Biochemist: The target is an AlpA family phage regulatory protein from Bradyrhizobium: MSEDQEDVREMITAEQVLALIPVSRTTLFRMERDGVFPRGEAISPHRKLWFKDEVMAWQRDLRDPKSALAQAMRARNTKGRPRSLPRPVKVAG

The starting minibinder is: GLREVFESFLEEVGNMKYKSIEEKKRKVDKALDRFFLNYDKARDEAERAGVSAEELREATRVQYDFGSFVLENVETLSNKELVEELRKIVKRLQ

Structural biologist: Every structure and outcome here is a computed prediction, unconfirmed by experiment.

Biochemist: The first trial puts glutamine in place of the binder's Asp29. Is binding tighter, looser or the same?

Structural biologist: Looser, by prediction. Asp29, on helix 2, forms a salt bridge with target Arg30 and hydrogen-bonds through its backbone to target Thr26. The variant cannot be placed reliably, but losing the negative charge is a plausible cause.

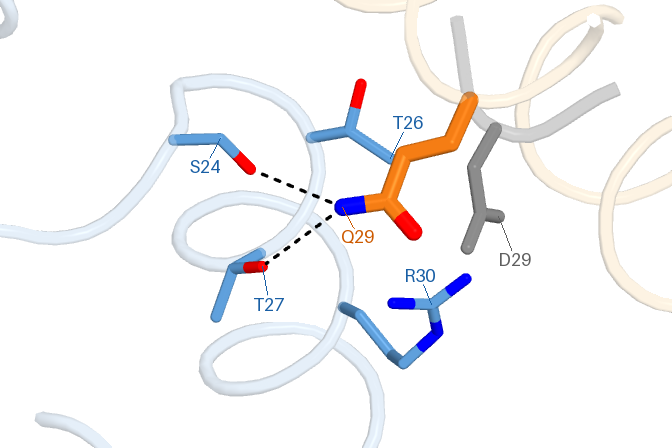
Glutamine (orange) in place of binder Asp29 (gray), with target Ser24, Thr26, Thr27 and Arg30 in blue. Dashes in these pictures mark polar contacts in a single prediction; the text goes by what most predictions agree on, which may be fewer bonds.

Biochemist: Where does serine in place of Asp33 stand against the running best, still the starting design?

Structural biologist: Far behind in predicted binding. Asp33, also on helix 2, hydrogen-bonds to the backbone of target Arg25 and Thr26 and to the Thr26 side chain. Serine is probably too short and lacks the charge to maintain that network, and its binding pose is uncertain.

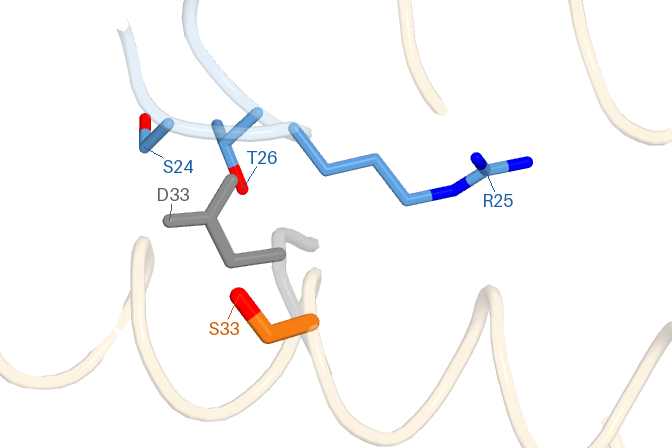
Serine in place of binder Asp33, with target Ser24, Arg25 and Thr26.

Biochemist: Does serine in place of Gln63 help or hurt?

Structural biologist: It is predicted to hurt badly, leaving no dependable pose. Gln63, on helix 3, has no consistent contact with the target, so the contacts don't explain this loss.

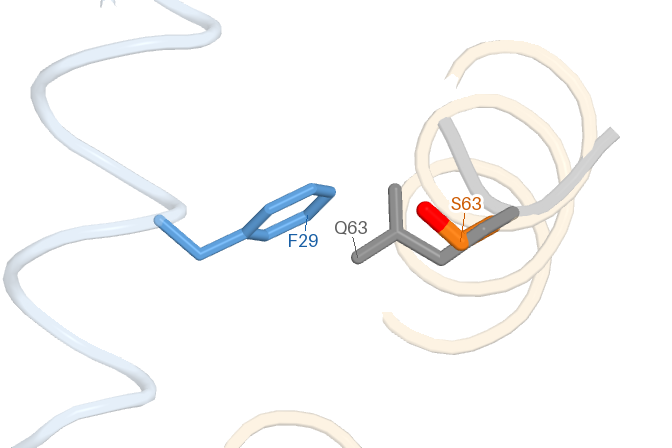
Serine in place of binder Gln63, with target Phe29.

Biochemist: What is the verdict on alanine in place of Asp33?

Structural biologist: Much looser predicted binding. The complex is poorly defined, and a methyl group cannot accept the hydrogen bonds that aspartate takes from target Arg25 and Thr26, which likely removes an anchor.

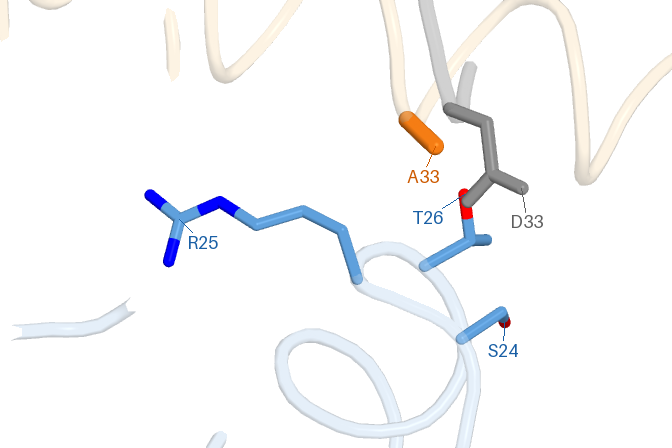
Alanine in place of binder Asp33, with target Ser24, Arg25 and Thr26.

Biochemist: How does glutamine in place of Leu32 compare with the running best?

Structural biologist: It falls behind in the predictions. Leu32, on helix 2, rests against target Thr26. A polar amide may suit that contact less well, though the variant's placement is too uncertain to say.

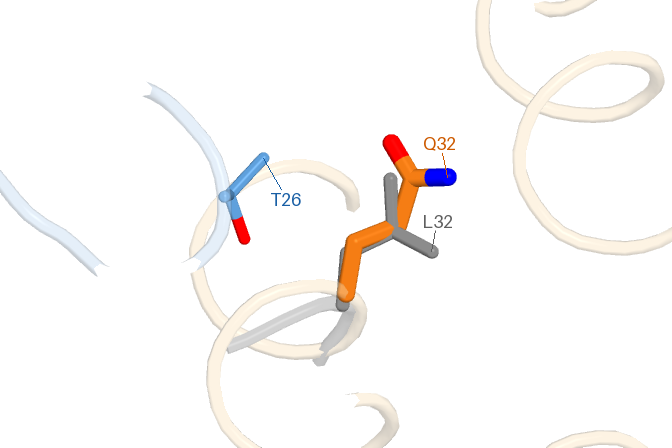
Glutamine in place of binder Leu32, overlaid on the earlier design's pose, with target Thr26.

Biochemist: Does tryptophan in place of Gly67 help or hurt?

Structural biologist: It hurts predicted binding greatly. Gly67, on helix 3, only grazes target Phe29. No trustworthy pose emerges with tryptophan, perhaps because its double ring needs more room than the site offers.

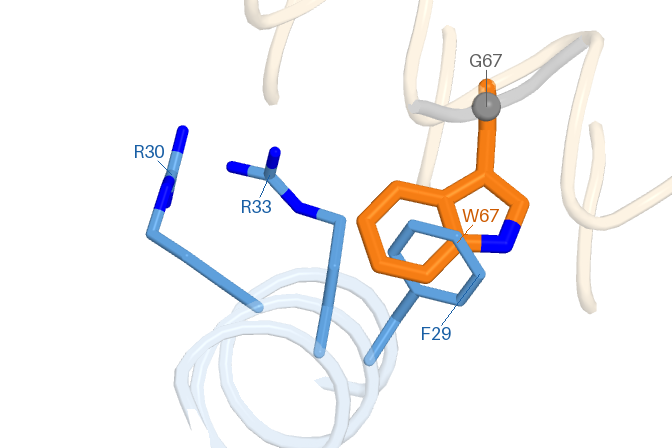
Tryptophan in place of binder Gly67, overlaid on the earlier design's pose, with target Phe29, Arg30 and Arg33.

Biochemist: Alanine in place of Arg43: tighter, looser or the same?

Structural biologist: Much tighter, as modelled, and it becomes the running best. Either residue on helix 2 touches target His46. With alanine, binder Asp44 gains a hydrogen bond to His46, and binder Thr60 gains one to the backbone of target Pro45. Target Arg25 loses its packing with binder Leu37 and its salt bridge with binder Asp40. Removing a long side chain probably lets the target's loop settle closer, outweighing those losses.

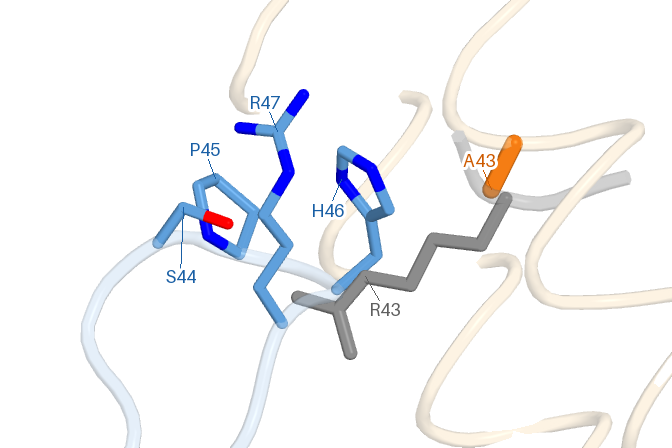
Alanine in place of binder Arg43, with target Ser44, Pro45, His46 and Arg47.

Biochemist: Where does aspartate in place of Glu72 stand against that design?

Structural biologist: Ahead, by prediction, so it is carried forward with Ala43. Both acids form a salt bridge from helix 3 to target Arg33, but the backbone of binder Ser68 now hydrogen-bonds to that arginine too. The shorter acid may hold it nearer the helix.

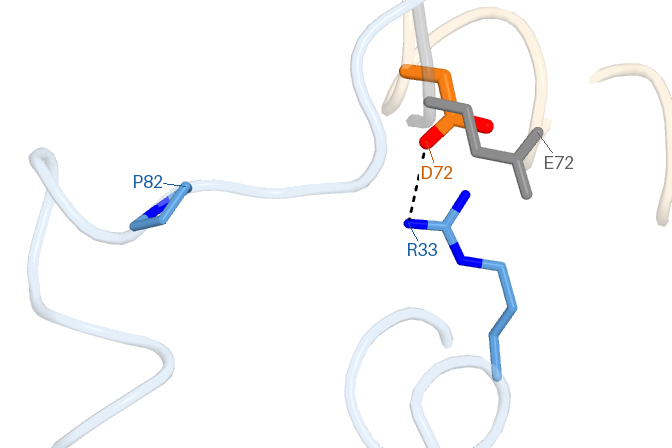
Aspartate in place of binder Glu72, with target Arg33 and Pro82.

Biochemist: Does alanine in place of Tyr64 help or hurt?

Structural biologist: It is predicted to hurt. Tyr64, on helix 3, lies against target Phe29 and Arg33. Alanine hardly reaches Phe29, and binder Ser68 loses a hydrogen bond to Arg33. The broad ring seems to support both target side chains.

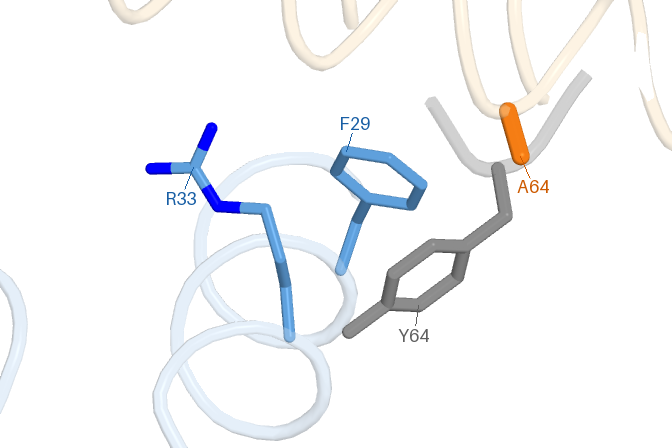
Alanine in place of binder Tyr64, with target Phe29 and Arg33.

Biochemist: What is your verdict on aspartate in place of Ser68?

Structural biologist: Looser computed binding. Ser68 touches target Phe29 and hydrogen-bonds to target Arg33. Aspartate trades that hydrogen bonding for a salt bridge and packing, while binder Tyr64 leaves Arg33 and hydrogen-bonds to target Lys48. The added charge apparently fails to repay the disturbance.

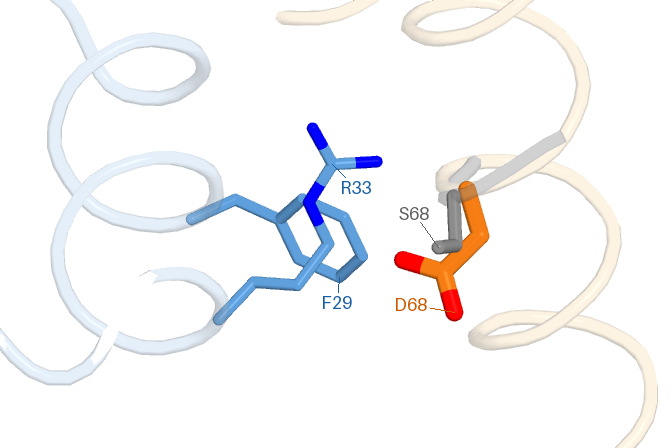
Aspartate in place of binder Ser68, with target Phe29 and Arg33.

Biochemist: Where does leucine in place of Tyr64 rank?

Structural biologist: Behind the running best, as predicted. Leucine only brushes target Phe29 and misses target Arg33, and the binder shifts. Taken with alanine, this suggests that hydrophobicity cannot replace tyrosine's reach and flat face.

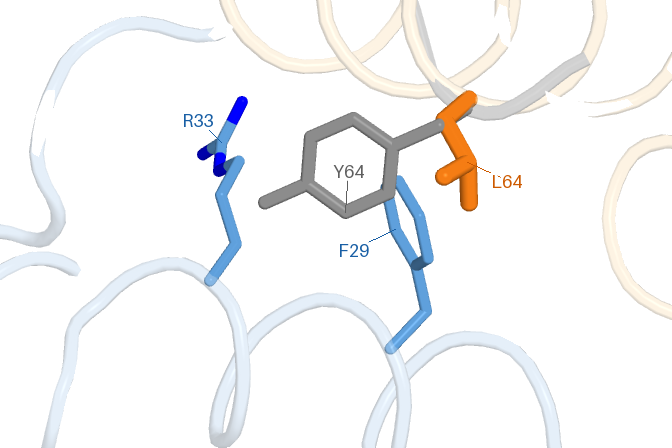
Leucine in place of binder Tyr64, with target Phe29 and Arg33.

Biochemist: Is leucine in place of Asp33 a help or a hindrance?

Structural biologist: A large hindrance to predicted binding. Leucine leans on target Arg25, and binder Asp29 gains packing against target Thr26, but the hydrogen bonds from position 33 vanish. Similar bulk appears little use without the polar atoms.

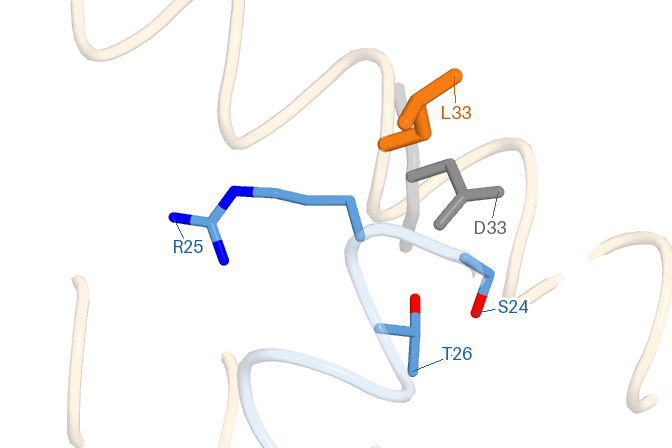
Leucine in place of binder Asp33, with target Ser24, Arg25 and Thr26.

Biochemist: Arginine in place of Leu32: tighter, looser or the same?

Structural biologist: About the same in the predictions, so leucine stays. Arginine keeps the contact with target Thr26, and binder Asp29 now packs there too. Its longer hydrocarbon stretch may stand in for leucine better than glutamine's does.

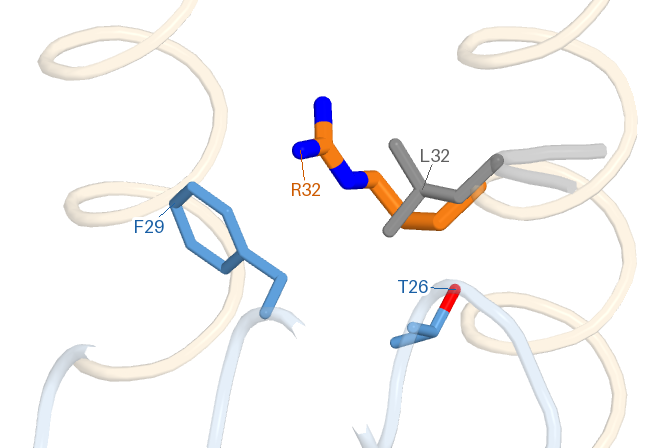
Arginine in place of binder Leu32, with target Thr26 and Phe29.

Biochemist: Where does phenylalanine in place of Leu71 stand?

Structural biologist: Far behind the running best in modelled binding. Leu71, on helix 3, nestles among target Phe29, Arg30 and Arg33. Phenylalanine also reaches target Thr26, and binder Ser68 gains packing against Arg33, but the pose moves. The ring probably overfills the site, despite touching more of it.

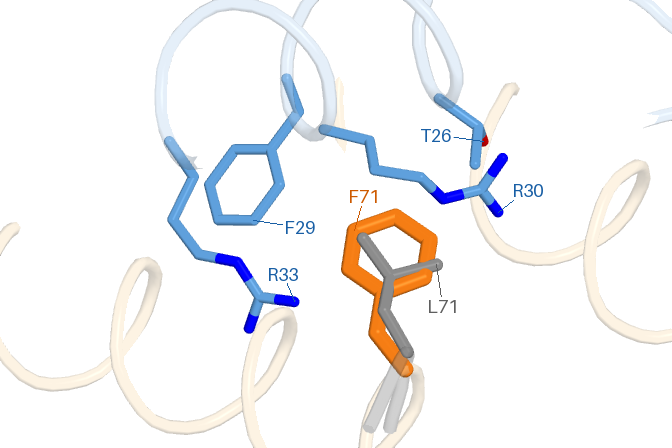
Phenylalanine in place of binder Leu71, with target Thr26, Phe29, Arg30 and Arg33.

Biochemist: Does glutamate in place of Asp33 help or hurt?

Structural biologist: It hurts, by prediction, though less than the other substitutions here. Glutamate preserves the hydrogen bonds to target Arg25 and Thr26 and adds packing against target Ser24 and Arg25. The carboxylate seems to matter most, while the extra methylene may strain its fit.

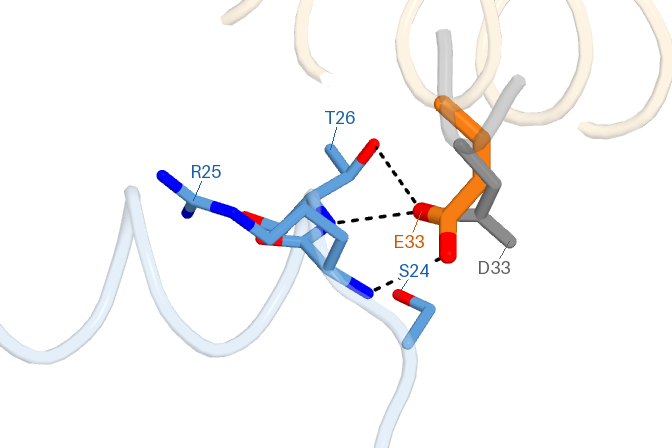
Glutamate in place of binder Asp33, with target Ser24, Arg25 and Thr26.

Biochemist: What is the verdict on valine in place of Gly67?

Structural biologist: Tighter predicted binding, so it joins Ala43 and Asp72 in the running best. Valine packs against target Phe29, which glycine scarcely reaches. Binder Ser68 gains packing against target Arg33 as binder Leu71 loses it. A compact hydrophobic group plausibly fills a gap too small for tryptophan.

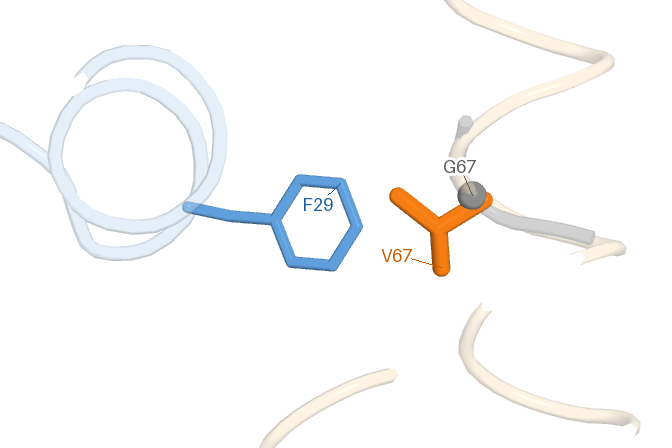
Valine in place of binder Gly67, with target Phe29.

Biochemist: How does leucine in place of Ala43 compare with that design?

Structural biologist: It is predicted to trail. Leucine still touches target His46, which gains a hydrogen bond with binder Glu47 and packing with binder Leu56. However, binder Asp44 and Thr60 lose their hydrogen bonds to the target's loop. As with arginine, bulk may hold that loop away.

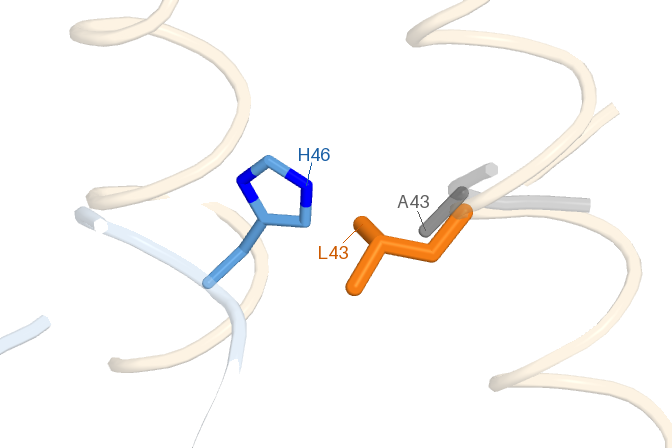
Leucine in place of binder Ala43, with target His46.

Biochemist: Does serine in place of Ala43 help or hurt?

Structural biologist: Neither appreciably, as computed, so alanine stays. Serine sits against target His46 just as alanine does, suggesting that small size matters more here than polarity.

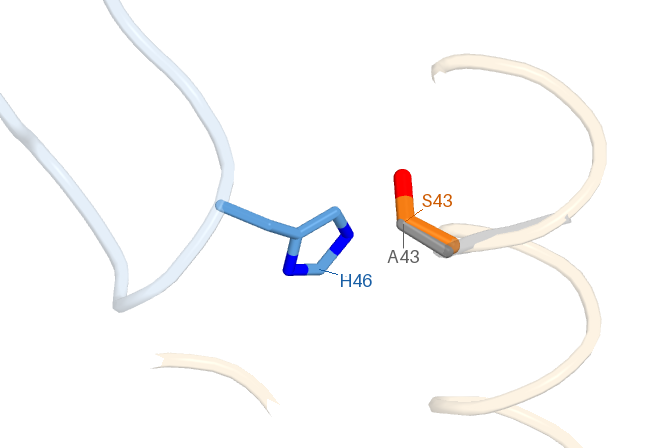
Serine in place of binder Ala43, with target His46.

Biochemist: Which design is best overall?

Structural biologist: The one with alanine in place of Arg43, valine in place of Gly67 and aspartate in place of Glu72. Its interface is confidently modelled, and its predicted binding is far better than the starting design's. Its sequence is: GLREVFESFLEEVGNMKYKSIEEKKRKVDKALDRFFLNYDKAADEAERAGVSAEELREATRVQYDFVSFVLDNVETLSNKELVEELRKIVKRLQ

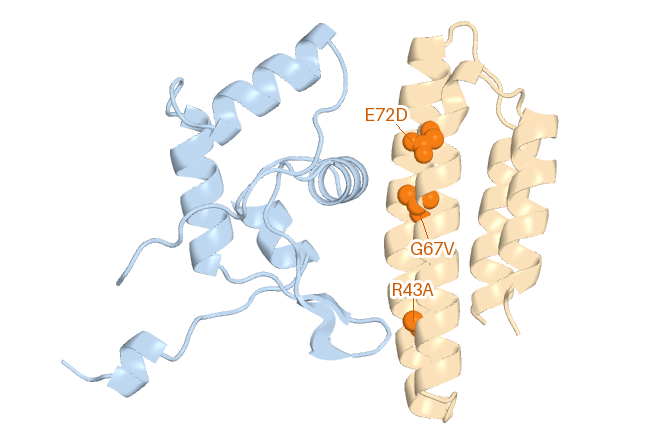
The final complex, with the target pale blue, the binder pale orange and side chains that differ from the start as orange spheres.

Biochemist: What does this target want from a binder?

Structural biologist: On binder helix 2, the predictions favor aspartate at 33 to hydrogen-bond with target Arg25 and Thr26, an acid at 29 for target Arg30, and leucine or a similar hydrocarbon stretch at 32. Binder Phe36 covers target Arg25, Thr26 and Phe29, though no trial varies it. A small residue at 43 appears to let binder Asp44 and Thr60 engage the target's Pro45 and His46, while binder Asp44 and Glu47 pair with target Arg47.

On helix 3, they favor surrounding target Phe29 and Arg33 with tyrosine at 64, valine at 67, serine at 68, leucine at 71 and a short acid at 72. They also favor keeping binder Gln63, for unclear reasons. They disfavor replacing Asp33, adding bulk at 43, losing the ring at 64, putting aspartate at 68, and crowding 67 or 71 with large aromatic side chains.